Engineer: The target is a TNase-like domain-containing protein: MTWYAIRLVLLALLLAGPARAEEPGVRVLDGDTIKIGKVNYRLHGIDAPEKAQRCQRDNLDWLCGQEAAAYLRGLIAGRPVSCTEMDRDRYGRVVAVCHSGGLDLNRAMVRAGLAWAYLAYSRDYEAAEWEAQLLGNGVWAGNVLAEPAWDWRRAQKQQNRRAKPANDNAGGSARIRG

The starting design is a 64-residue minibinder: MKKTKKEREDDKIKEAIIEYVESLSKKNPKNKKIARALEIFEKMEERGEPLEDFIRIFELFKEL

Computed backbone of the complex, before any changes:
Amino acid sequence: MTWYAIRLVLLALLLAGPARAEEPGVRVLDGDTIKIGKVNYRLHGIDAPEKAQRCQRDNLDWLCGQEAAAYLRGLIAGRPVSCTEMDRDRYGRVVAVCHSGGLDLNRAMVRAGLAWAYLAYSRDYEAAEWEAQLLGNGVWAGNVLAEPAWDWRRAQKQQNRRAKPANDNAGGSARIRG
Amino acid sequence: MKKTKKEREDDKIKEAIIEYVESLSKKNPKNKKIARALEIFEKMEERGEPLEDFIRIFELFKEL
Repeated sequence: MTWYAIRLVLLALLLAGPARAEEPGVRVLDGDTIKIGKVNYRLHGIDAPEKAQRCQRDNLDWLCGQEAAAYLRGLIAGRPVSCTEMDRDRYGRVVAVCHSGGLDLNRAMVRAGLAWAYLAYSRDYEAAEWEAQLLGNGVWAGNVLAEPAWDWRRAQKQQNRRAKPANDNAGGSARIRG
Repeated sequence: MKKTKKEREDDKIKEAIIEYVESLSKKNPKNKKIARALEIFEKMEERGEPLEDFIRIFELFKEL
């Protein structure tokens, strides 16, 4: 190996910076739930339409659950997400306020009318919901009929109970509605 | 418990906002945006929302 080849190899090693650690991917599971690496994050204080949930716009089906998820994906747009833990639920999710590019994702979802402020849990996003109502955004538009996500979940839970063999509803821990 | 001086002054400002928007609603009875705004401010008052939130919503309303 000539001295030129040795110098080129040494220079290539010096120019090869440390391999940049690949950041864990951010996956949007629905309008209030994201996964970063192996950790599921539930957006604190908000409740988005469920992924399968439908609303109505102009008396036609509006896939409000899918639109909420798509909107959250657009807010992130492949940028890093940083979350601050507020709590942990009994299902292993980290309940958090999450930011991307300095944007509070929890607040942005509510202000867009693609999530409700979950007032049974927190008042942190109540003002953002008043803004969404005033602007007529998302579920607050005058031509929209939207069942709140907590009511939709309750209806689904009752349907599942009728479809399953009778079982004891042993007391569960209080849980954060997501 | 008695309201503080600041809370009484804040309540007067909230009431002035509501009266102003109510006056606009009476002058513009077909304007759904004004009617919606009045409903929102009345609900905010019922919930005891702080003055800074009233001002934020009012500034947004004026831009519409």

Where do they meet?

Analyst: Mostly along a target helix. Binder Ile40, Lys43, Met44, Arg47 and Ile57 surround target Trp130, while binder Leu60, Phe61 and Leu64 cover target Leu134. At one edge, binder Arg47 and Glu49 form salt bridges with target Glu126 and Arg123, respectively. Every structure and binding outcome here is predicted, not measured.

Engineer: What happens with aspartate in place of binder Glu49 and valine in place of Ile57?

Analyst: That variant ranks worse than the start. Both side chains shorten: position 49 loses its salt bridge to target Arg123 but stays near the negative Glu126, and position 57 no longer reaches target Glu131. Either loss could matter.

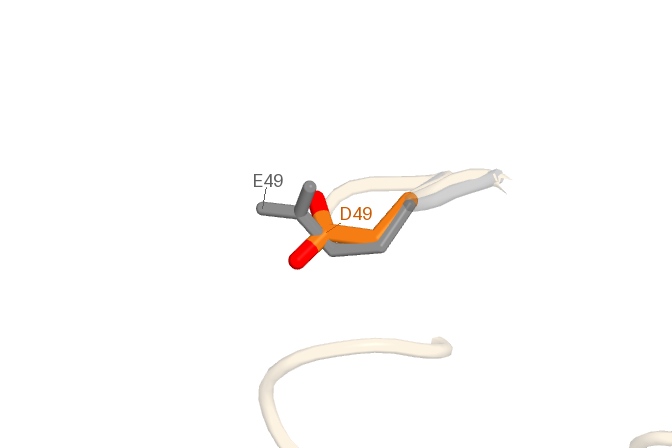
Aspartate in place of Glu49, with the old binder laid onto the new pose; old side chains are gray, new ones orange and target residues blue, though none is close enough to appear here. Dashes in these pictures mark polar contacts in a single prediction; some don't hold up in repeat predictions, and the text doesn't count them.

Engineer: And asparagine in place of Arg36, with phenylalanine in place of Arg47?

Analyst: The calculation disfavors it. The arginines offered a hydrogen bond to the backbone of target Gln133 and the salt bridge to Glu126. Phenylalanine cannot pair with a charge, but the variant has no reliable placement, so its contacts are unknown.

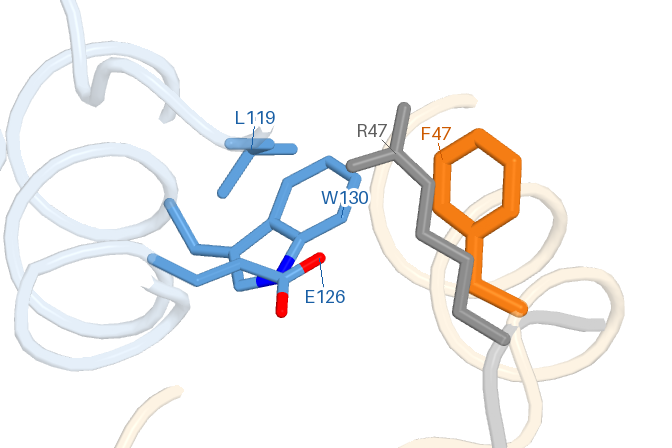
Phenylalanine in place of Arg47, with target Leu119, Glu126 and Trp130.

Engineer: What about isoleucine in place of Ala37 and phenylalanine in place of Ile40?

Analyst: It is a far poorer predicted binder than the start, with no dependable pose. Ala37 only grazes target Leu134, while Ile40 nestles against target Trp130, Gln133 and Leu134. Added bulk may crowd that patch.

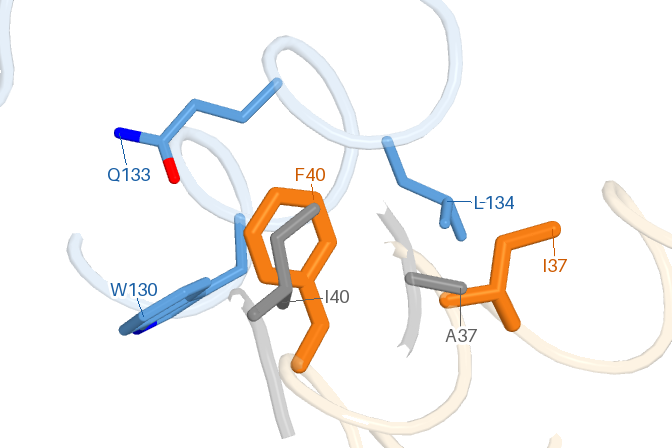
Phenylalanine in place of Ile40 and isoleucine in place of Ala37, with target Trp130, Gln133 and Leu134.

Engineer: Valine in place of Leu60 and leucine in place of Phe61?

Analyst: This underperforms in silico. Val60 keeps the contacts with target Glu131, Leu134 and Leu135, but Leu61 loses the ring's hold on Leu134. Shorter reach there is a plausible cause, although other contacts shift too.

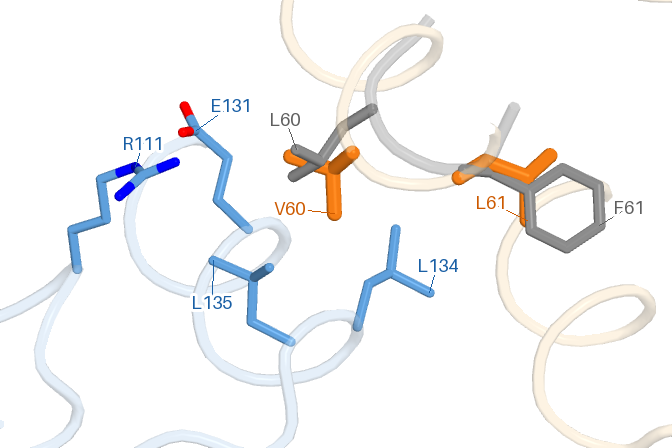
Valine in place of Leu60 and leucine in place of Phe61, with target Glu131, Leu134 and Leu135.

Engineer: How about arginine in place of Lys43 and leucine in place of Glu49?

Analyst: It ranks far better and becomes the best design so far. Arg43 lies against target Trp130, as lysine did. Leu49 gives up the salt bridge to target Arg123 but packs against Glu126 and Ala127. Removing a negative charge beside Glu126 probably helps, though neither mutation is isolated.

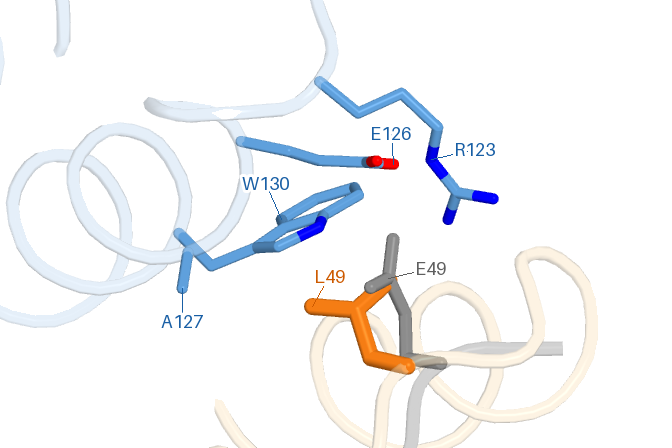
Leucine in place of Glu49, with target Arg123, Glu126, Ala127 and Trp130.

Engineer: On that design, phenylalanine in place of Met44 and tyrosine in place of Leu49?

Analyst: The pair is predicted to be severely damaging. Met44 rests on target Trp130, and Leu49 on target Glu126 and Ala127. Rigid rings may not fit those spaces, but there is no trustworthy pose to confirm it.

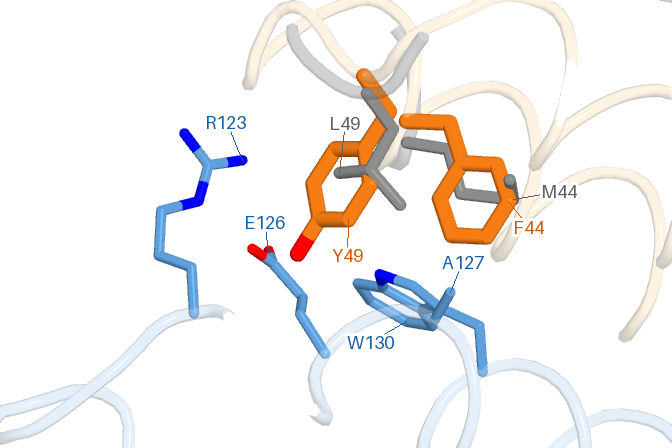
Tyrosine in place of Leu49 and phenylalanine in place of Met44, laid onto the earlier pose, with target Glu126, Ala127 and Trp130.

Engineer: Asparagine in place of Gly48 and methionine in place of Leu64?

Analyst: The calculation favors this variant, and both mutations carry forward. These loop positions behave as before: 48 brushes target Arg123, and 64 leans on target Leu134. The contacts do not explain the gain.

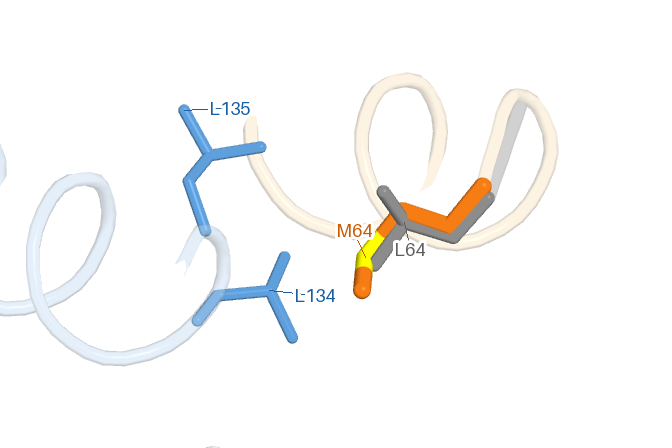
Methionine in place of Leu64, with target Leu134 and Leu135.

Engineer: What of phenylalanine in place of Arg36 and aspartate in place of Arg47?

Analyst: It ranks far worse than the best design so far and cannot be placed reliably. Arg36 by now hardly meets target Gln133, but Arg47 makes a backbone hydrogen bond with target Arg123 and the salt bridge to Glu126. Aspartate would presumably repel that glutamate.

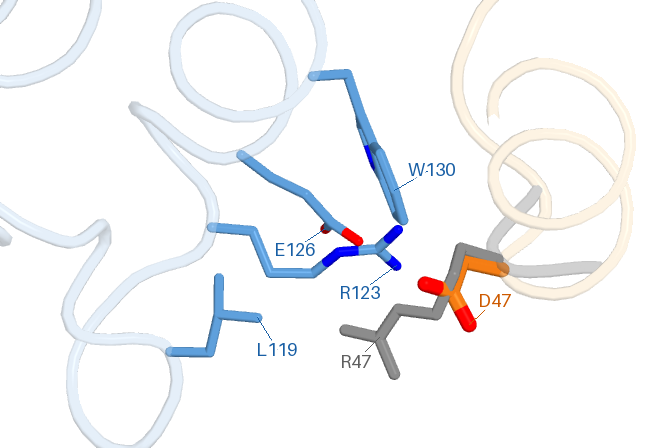
Aspartate in place of Arg47, laid onto the earlier pose, with target Arg123, Glu126 and Trp130.

Engineer: Asparagine in place of Arg36, now with glutamate in place of Leu60?

Analyst: These are predicted to be tolerated, ranking about level, and are not kept. Position 36 still only skims target Gln133. Glu60 retains leucine's packing against target Glu131 and gains a salt bridge to target Arg111, perhaps offset by repulsion from Glu131.

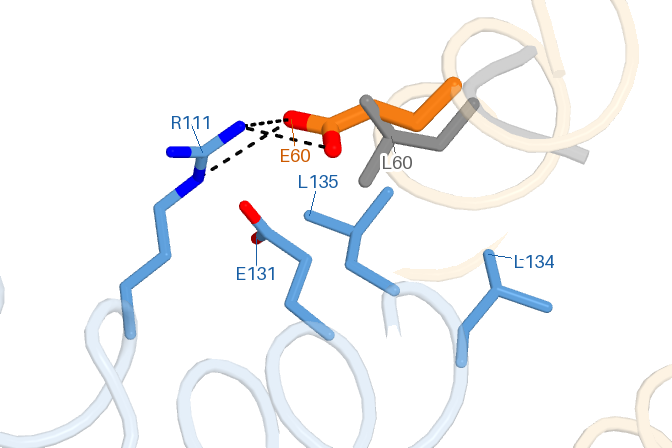
Glutamate in place of Leu60, with target Arg111, Glu131, Leu134 and Leu135.

Engineer: Tyrosine in place of Ile40 and lysine in place of Leu60?

Analyst: The variant is strongly disfavored, and its pose is uncertain. It again puts a ring where isoleucine fits against target Trp130, Gln133 and Leu134, suggesting limited room. Replacing the leucine beside target Glu131 may also contribute.

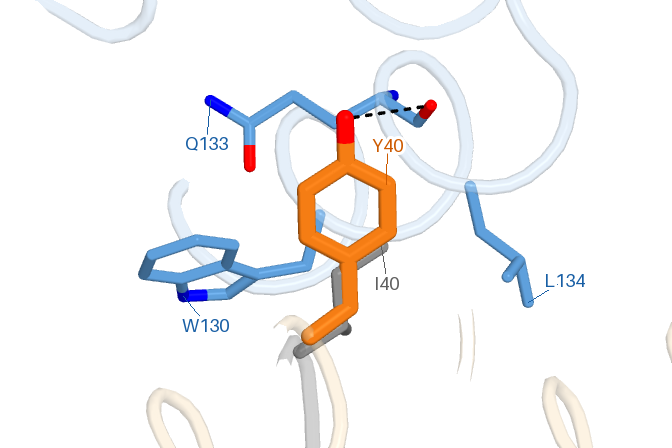
Tyrosine in place of Ile40, with target Trp130, Gln133 and Leu134.

Engineer: And valine in place of Asp53, with aspartate in place of Arg56?

Analyst: It underperforms badly in silico. Position 53 still touches target Ala127. Arg56, though near the positive target Arg107, forms a salt bridge with target Glu131, whereas Asp56 makes no lasting contact. That loss may be responsible, and binder Ile40 also slips off target Leu134.

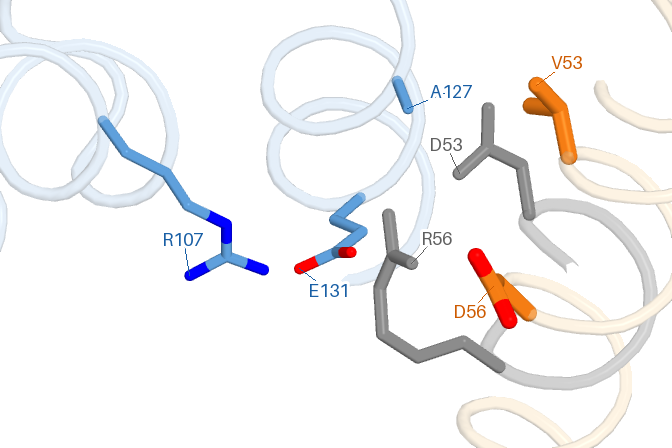
Aspartate in place of Arg56 and valine in place of Asp53, with target Arg107, Ala127 and Glu131.

Engineer: Tryptophan in place of Arg47 and tyrosine in place of Leu60?

Analyst: That is a much poorer predicted binder. It removes the charge paired with target Glu126 and enlarges the residue beside target Glu131. With no credible pose, crowding is only a guess.

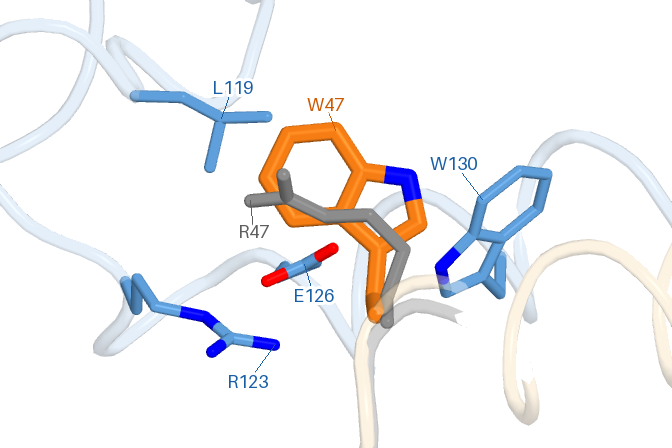
Tryptophan in place of Arg47, laid onto the earlier pose, with target Arg123, Glu126 and Trp130.

Engineer: Serine in place of Arg47 and serine in place of Glu63?

Analyst: This outperforms the best design so far in silico and replaces it. Ser47 keeps the backbone hydrogen bond with target Arg123 and trades the Glu126 salt bridge for a hydrogen bond, with no positive charge left to oppose Arg123. Binder Leu49, Ile57 and Leu60 gain contacts with target Trp130, Ala127 and Leu134, respectively, so a small polar residue may allow closer seating. Position 63 stays off the interface, though an indirect effect remains possible.

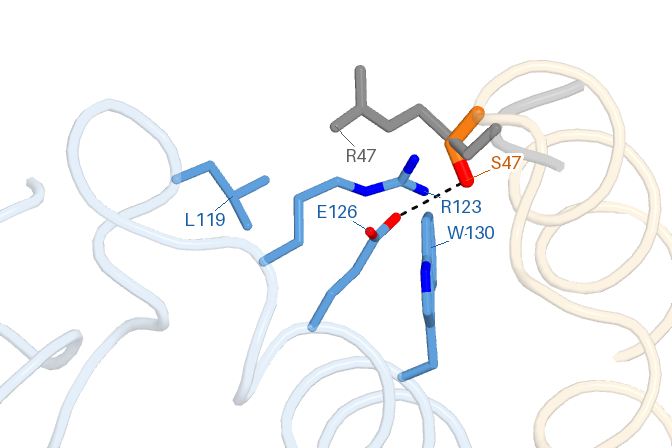
Serine in place of Arg47, with target Arg123, Glu126 and Trp130.

Engineer: Lysine in place of Arg43 and glutamate in place of Asp53?

Analyst: The ranking is essentially unchanged, and neither is kept. Lys43 loses a hydrogen bond to target Gln133 but stays on Trp130, and position 53 still meets target Ala127. This hints that Leu49 mattered more than Arg43 when they arrived together.

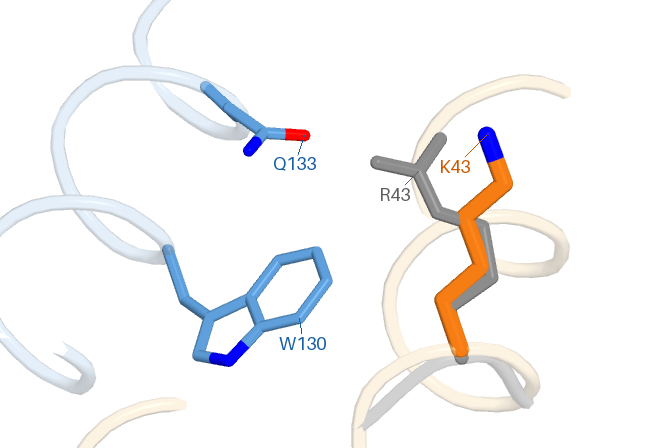
Lysine in place of Arg43, with target Trp130 and Gln133.

Engineer: Methionine in place of Ile40 and methionine in place of Leu49?

Analyst: They are predicted to be highly damaging. Met49 keeps leucine's partners, but Met40 loses target Gln133, and binder Ser47 loses its backbone bond with target Arg123. Branched side chains may seat the binder better, though these modest changes hardly explain so large a drop.

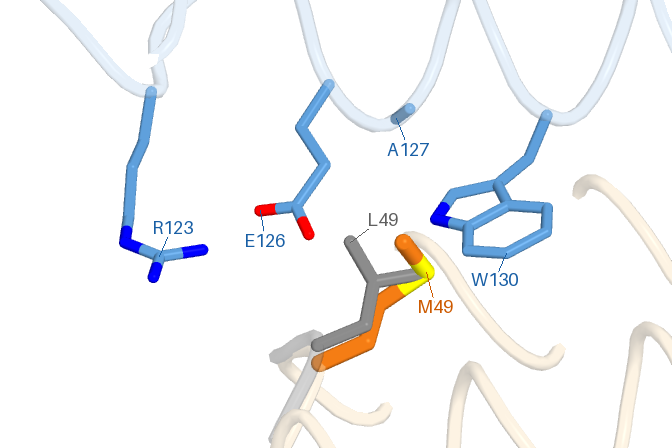
Methionine in place of Leu49, with target Arg123, Glu126, Ala127 and Trp130.

Engineer: Which design is best overall?

Analyst: The one carrying Arg43, Ser47, Asn48, Leu49, Ser63 and Met64. It ranks far better than the start, with a confidently predicted interface: MKKTKKEREDDKIKEAIIEYVESLSKKNPKNKKIARALEIFERMEESNLPLEDFIRIFELFKSM

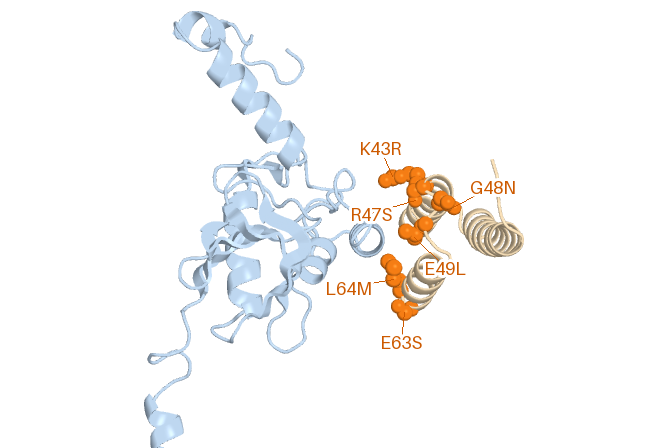
The whole final complex, with the target pale blue, the binder pale orange and side chains that differ from the start as orange spheres.

Engineer: So what does this target want from a binder?

Analyst: The predictions favor a hydrophobic face around target Trp130 and Leu134, built from binder Ile40, Met44, Leu49, Ile57, Leu60, Phe61 and Met64. Branched aliphatic side chains appear to suit 40 and 49, and an aromatic ring suits 61. Beside the oppositely charged target Arg123 and Glu126, neutral residues are favored: a small hydrogen-bond donor at 47 and leucine at 49. Arginine at 56 complements target Glu131, while 43 accepts lysine or arginine and 53 either acid.

The calculation disfavors variants with aromatics at 40, 44, 47 or 49, aspartate at 47, 49 or 56, methionines at 40 and 49, or smaller residues at 57 and 61. Since the mutations come in pairs, each single-position preference remains an inference.